Student: The target is a putative bacterial transcriptional regulator: MPIIVRLDVMLARRKVRSIELAQAIGISETNISLLKSGKVKAIRFSTLEAICRYLQCQPGDLLEYEPEEASSERPARSETVASG

The starting antibody Fv is: VH: QVQLKQSDAELVKPGASVKISCKASGYTFSSKKVHWVKQKPEQGLDWIGYINLENGETKYNEKFKDKVTLTADKSSSTASMHLNSLTSEDSAVYFCKREHSGNTYWGQGTTLTVSS VL: DILMTQSHKFMSTSVGDRVSITCKASQDIKFLVAWYQQKPGRSPKVLIYSAKLRATGVPDRFTGSGSGTDFTLTISNVQSEDLTDYFCQQDKELPLTFGVGTKLELK

Backbone model:
Amino acid sequence: MPIIVRLDVMLARRKVRSIELAQAIGISETNISLLKSGKVKAIRFSTLEAICRYLQCQPGDLLEYEPEEASSERPARSETVASG
Amino acid sequence: QVQLKQSDAELVKPGASVKISCKASGYTFSSKKVHWVKQKPEQGLDWIGYINLENGETKYNEKFKDKVTLTADKSSSTASMHLNSLTSEDSAVYFCKREHSGNTYWGQGTTLTVSS
Amino acid sequence: DILMTQSHKFMSTSVGDRVSITCKASQDIKFLVAWYQQKPGRSPKVLIYSAKLRATGVPDRFTGSGSGTDFTLTISNVQSEDLTDYFCQQDKELPLTFGVGTKLELK
């Protein structure tokens, strides 16, 4: 989950349908659907390159890192508050 | 916004050398490569090569490798093309170009005239 | 090197017409082609990239089609400002190569 796929956003920006992209770069509609949903566990660099060349974008437009939030552990208290 | 400004037109004698510059401006650089293209009147366009503004890496069309040297100044975001041993065949308009987010930006062109 | 061939150097048309300009690559370049417009004394302007995608700010009357080796730029409802030069460029491999261009003229 830390890696979020933004393919939907880029397709919308370029007004390109998923089937058009799949046909252009030679991958299945199923694989494009998995990419859009973020359910893939891997993406080949060759596929990523083909998408970027077709849509004229960068890998960073398609992939985002969102760190998982820190646990529920309490942060250290401020020294000024501890005396209360 | 990316903009490309090229140096002024040049009138030079055969055998001389010339430097044509291309300054990229704007607060966002999405593309690192600056391409160079030659255009003669009534003729097609020839790709000369590119230089990467970040690291100075170059690629040359074999046709131009002995004629052209590409350089870059990262601090000023300026690419330069050095043409040596000029002949009348080098008279042309020279463009720099770079691609950005589904667009291609071209400099305004630099006219080189090699005349005796 | 990949040769890009535009079979017509000149094409005649009238304002309001539909015209198609063709470009053929000497080998399969998939979708890796761009189309440019160039007015006299001006820098080229990209119209179409990836064979079919319109660049930002380009009017809808410009459309691109084709894949593999055969590509077409179609201008519907030709305007007077469209009567200028058009060329294709392959982006599959270095050296980048261009078609020699097609000049669209008033009939």

Tutor: All structures and binding effects here are computed predictions, not laboratory measurements.

Student: Numbering each chain sequentially, the first variant takes heavy serine 30 to asparagine and light leucine 53 to tryptophan. What happens?

Tutor: Heavy Ser30 grazes the target's Gln58, while light Leu53, in CDR-L2, rests against its Val16, Tyr54 and Leu55. The pair is predicted to impair binding greatly, and no reliable binding arrangement emerges. Tryptophan may be too bulky for that hydrophobic patch, though its effect cannot be separated from the asparagine's.

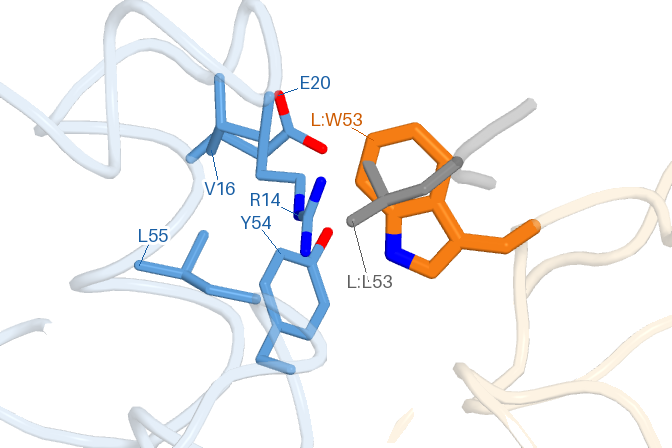
Light leucine 53 to tryptophan near target Arg14, Val16, Tyr54 and Leu55, with the old side chain gray, the new one orange and target residues blue. Throughout, dashed lines are the polar contacts of just the one model drawn; a bond that most other predictions lack is treated as absent in the text.

Student: What about light alanine 55 to glycine with light leucine 94 to glutamate?

Tutor: Neither original residue keeps up any contact with the target. The variant ranks about level with the start, which remains the running best. The new residues also stay clear of the target, which probably explains the indifference.

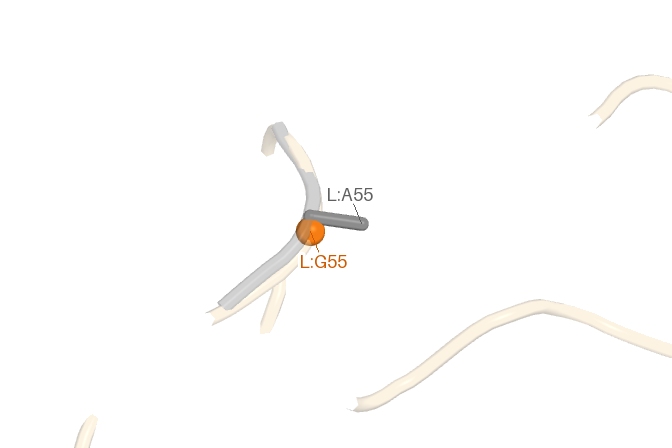
Light alanine 55 to glycine, with no target residue near enough to draw.

Student: And light aspartate 91 to asparagine with light lysine 92 to tyrosine?

Tutor: In CDR-L3, Asp91 makes a backbone hydrogen bond to target Arg53, and Lys92 just brushes that arginine. The modelled interaction gets weaker. Both contacts survive, so they don't explain it. Losing a negative charge near the arginine might matter, but either replacement could be responsible.

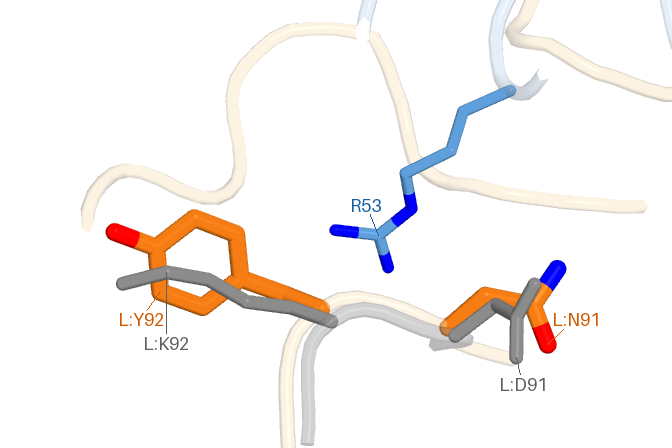
Light aspartate 91 to asparagine and lysine 92 to tyrosine, beside target Arg53.

Student: How does light serine 50 to glutamate fare?

Tutor: This CDR-L2 serine hydrogen-bonds to the backbone of target Arg53 and Tyr54, near a helix end, and lies against Tyr54. The result is a large predicted loss, with no dependable placement on the target. A long, charged side chain probably cannot fit where a small hydroxyl approaches the backbone so closely.

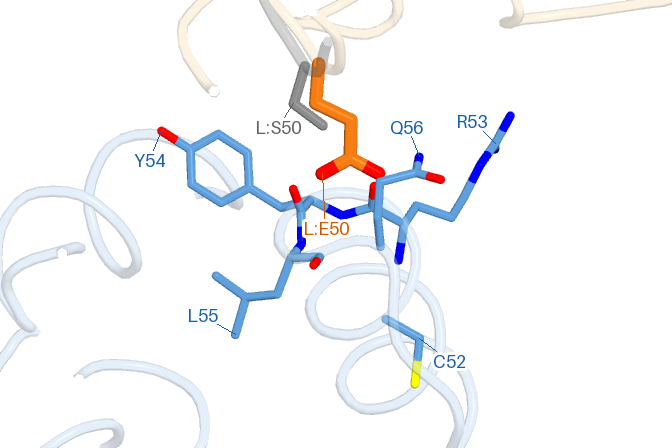
Light serine 50 to glutamate, laid onto the earlier design's pose, near target Arg53, Tyr54, Leu55 and Gln56.

Student: What does light tyrosine 49 to arginine do?

Tutor: This framework tyrosine hydrogen-bonds to target Arg14 and leans on target Gln56. The variant comes out behind in the prediction. Arginine still touches Gln56 and hydrogen-bonds to it, but the Arg14 contact disappears. Trading a ring for a positive charge near another arginine is the likely cost.

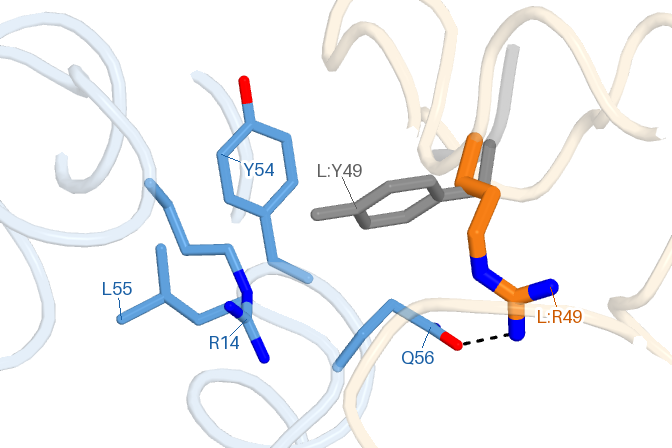
Light tyrosine 49 to arginine, with target Arg14, Tyr54, Leu55 and Gln56.

Student: And light leucine 32 to serine?

Tutor: Leu32, in CDR-L1, lies against target Arg53. This variant ranks worse. Serine forms a hydrogen bond to the arginine, but that apparently fails to repay the lost packing. Arginine has a hydrocarbon stem as well as a charged tip, so a nonpolar neighbour can suit it.

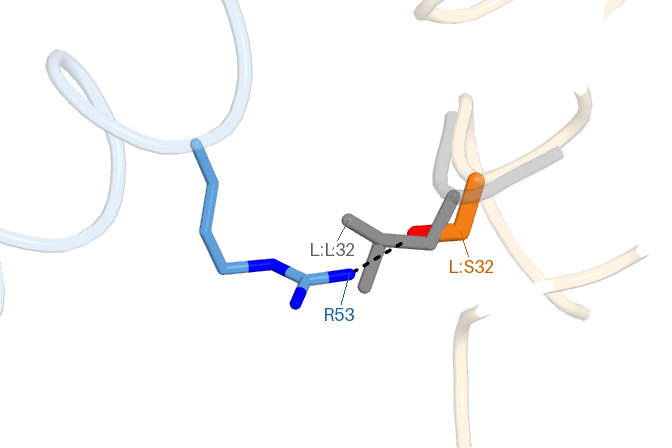
Light leucine 32 to serine, beside target Arg53.

Student: What if light serine 50 goes to valine?

Tutor: The serine's hydrogen bonds to the target backbone at Arg53 and Tyr54 are again at stake. Predicted binding falls sharply, and the complex has no trustworthy arrangement. Valine is uncharged and fairly small, but it lacks a hydroxyl and its branch may crowd the site.

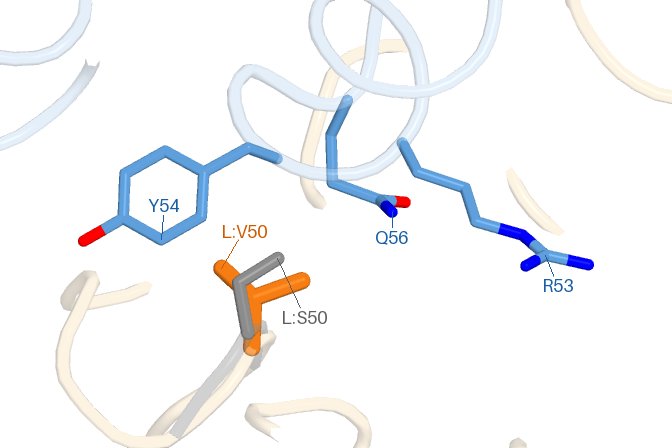
Light serine 50 to valine, near target Arg53, Tyr54 and Gln56.

Student: How about light tyrosine 49 to phenylalanine?

Tutor: That removes only the hydroxyl from the residue that hydrogen-bonds to target Arg14 and touches Gln56. It is predicted to improve binding, and this becomes the running best. The ring now rests against both target residues. The hydrogen bond seems dispensable, perhaps because it barely repaid taking the hydroxyl out of water.

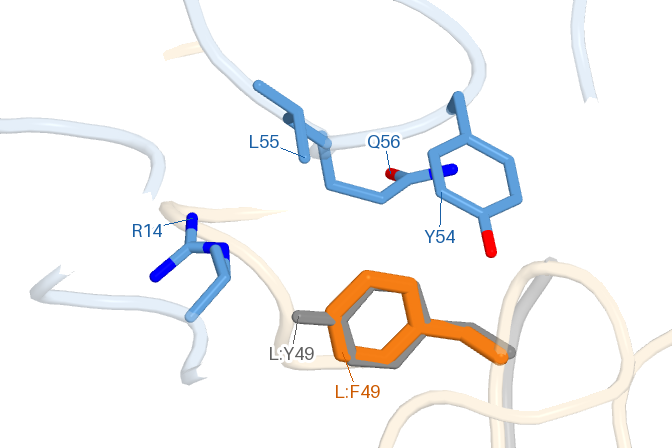
Light tyrosine 49 to phenylalanine, with target Arg14, Tyr54, Leu55 and Gln56.

Student: With light Phe49 kept, what about light leucine 32 to aspartate and light serine 50 to arginine?

Tutor: The leucine covers target Arg53, and the serine bonds to the target backbone there and at Tyr54. The variant ranks far worse, with no convincing binding arrangement. Aspartate could in principle pair with Arg53, but both original contacts are sacrificed. Earlier results make Arg50 a strong suspect, without clearing Asp32.

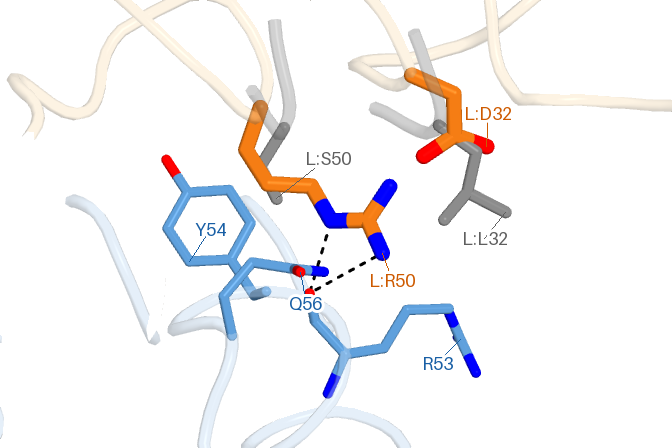
Light serine 50 to arginine and leucine 32 to aspartate, near target Arg53, Tyr54 and Gln56.

Student: And light serine 50 to isoleucine?

Tutor: Besides its hydrogen bonds, the serine sits against target Tyr54, a potential partner for a nonpolar group. The modelled interaction becomes much weaker, and the binder's placement is uncertain. Every replacement here is larger than serine and lacks its hydroxyl, so tight space, lost bonds or both could be the cause.

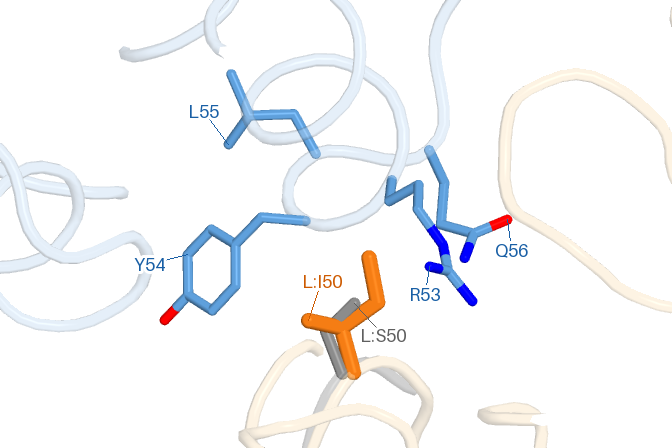
Light serine 50 to isoleucine, laid onto the earlier design's pose, near target Arg53, Tyr54, Leu55 and Gln56.

Student: What comes of heavy serine 30 to aspartate with heavy serine 101 to glutamine?

Tutor: In the running best, Ser30 in CDR-H1 touches target Gln58 and makes a backbone hydrogen bond to it. Ser101 in CDR-H3 only skims target Arg14 and Gln56. The pair gives a predicted gain, and both are carried forward. Asp30 still touches Gln58, without the bond. Gln101 hydrogen-bonds to target Arg14 and Asp61, including a backbone bond with Arg14. Its longer amide can both donate and accept, which plausibly helps, although the replacements share the credit.

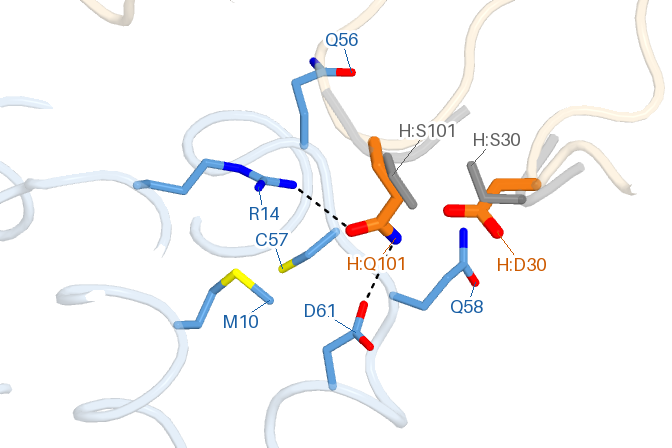
Heavy serine 101 to glutamine and serine 30 to aspartate, with target Arg14, Gln56, Gln58 and Asp61.

Student: What about light phenylalanine 49 to leucine?

Tutor: The ring's steady partner at this stage is target Gln56. Leucine comes out behind in the prediction. It keeps that contact, and light Ser50 gains a hydrogen bond to Gln56. However, heavy Gln101 loses a bond to target Arg14, and light Leu53 loses touch with target Val16. The flat ring may help position its neighbours.

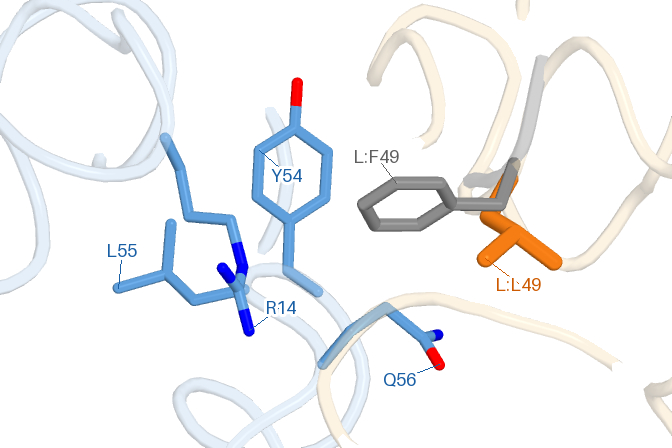
Light phenylalanine 49 to leucine, with target Arg14, Tyr54, Leu55 and Gln56.

Student: Suppose heavy glutamine 101 returns to serine and light phenylalanine 49 to tyrosine?

Tutor: Gln101 links target Arg14 and Asp61, while Phe49 lies on target Gln56. Reverting both brings a large predicted loss. Tyrosine regains its hydrogen bond to Arg14, but serine hardly reaches Arg14 or Gln56. Heavy Asp30 is still present, so it apparently cannot sustain the gains alone.

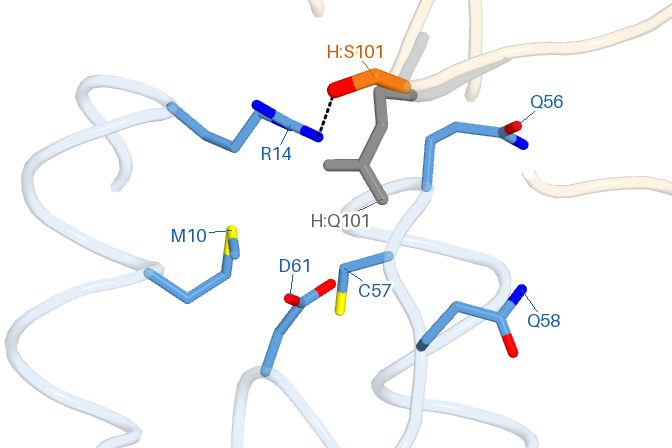
Heavy glutamine 101 to serine, with target Arg14, Gln56, Gln58 and Asp61.

Student: How does light leucine 53 to isoleucine do?

Tutor: The leucine sits against target Val16, Tyr54 and Leu55. The modelled interaction gets stronger, making this the running best. Isoleucine keeps those partners and also reaches target Arg14. As the two side chains are the same size, the earlier branch probably fits this surface better.

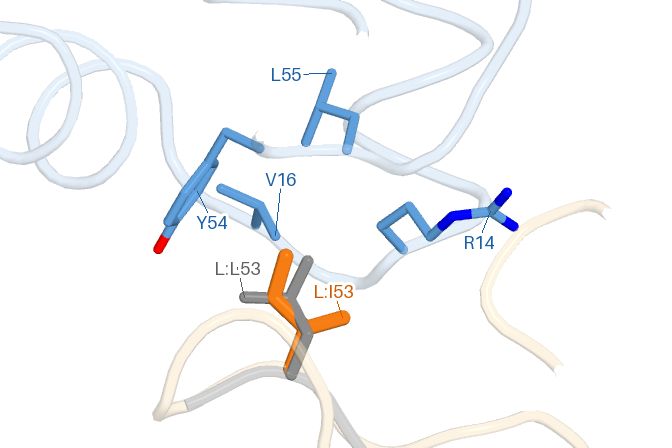
Light leucine 53 to isoleucine, with target Arg14, Val16, Tyr54 and Leu55.

Student: And heavy glutamine 101 to arginine with light phenylalanine 49 to glutamine?

Tutor: Heavy Gln101 bonds to target Arg14 and Asp61, and light Phe49 now touches target Arg14 and Gln56. The variant ranks far worse. Arg101 loses those bonds and lands near the like charge of target Arg13. Gln49 touches and hydrogen-bonds to Gln56 but leaves Arg14, while light Phe31 picks up target Ile25. Repulsion and the lost Arg14 contacts may both contribute.

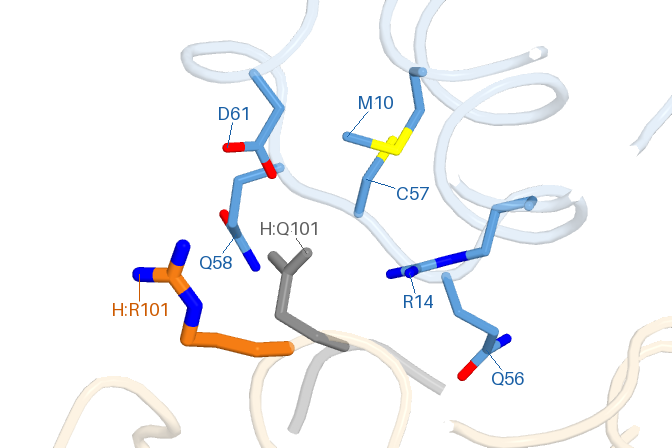
Heavy glutamine 101 to arginine, with target Met10, Arg14, Gln56 and Asp61.

Student: Which design is best overall?

Tutor: The one with heavy Asp30 and Gln101 and light Phe49 and Ile53. It ranks far better than the start, with a confidently predicted interface.

Its sequence is: VH: QVQLKQSDAELVKPGASVKISCKASGYTFDSKKVHWVKQKPEQGLDWIGYINLENGETKYNEKFKDKVTLTADKSSSTASMHLNSLTSEDSAVYFCKREHQGNTYWGQGTTLTVSS VL: DILMTQSHKFMSTSVGDRVSITCKASQDIKFLVAWYQQKPGRSPKVLIFSAKIRATGVPDRFTGSGSGTDFTLTISNVQSEDLTDYFCQQDKELPLTFGVGTKLELK

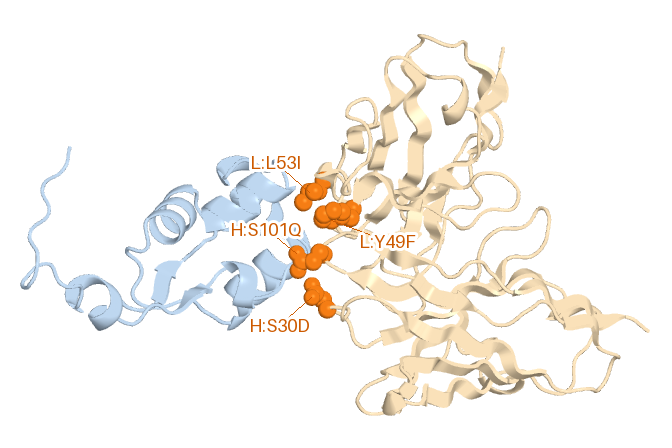
The whole final complex, with the target pale blue, the binder pale orange and side chains that differ from the start as orange spheres.

Student: So what does this target want from a binder?

Tutor: The predictions favor close packing around the target's stretch from Arg53 to Gln56, extending to Arg14 and Val16. In the light chain, that means a small serine at 50 bonding to the Tyr54 backbone, phenylalanine at 49 against Arg14 and Gln56, and isoleucine at 53 on the hydrophobic patch. Light Leu32 and Asp91 attend to target Arg53, while light Phe31, never varied, covers target Ala24 and Tyr54.

In the heavy chain, they favor a neutral glutamine at 101 linking target Arg14 and Asp61. Heavy Asp30 touches target Gln58, but its own value is unresolved.

They disfavor enlarging light Ser50, removing the ring at light 49, placing positive charge near target Arg13 and Arg14, and probably extra bulk at light 53. Trading good packing for a hydrogen bond, as at light 32 and 49, also comes out behind in the predictions.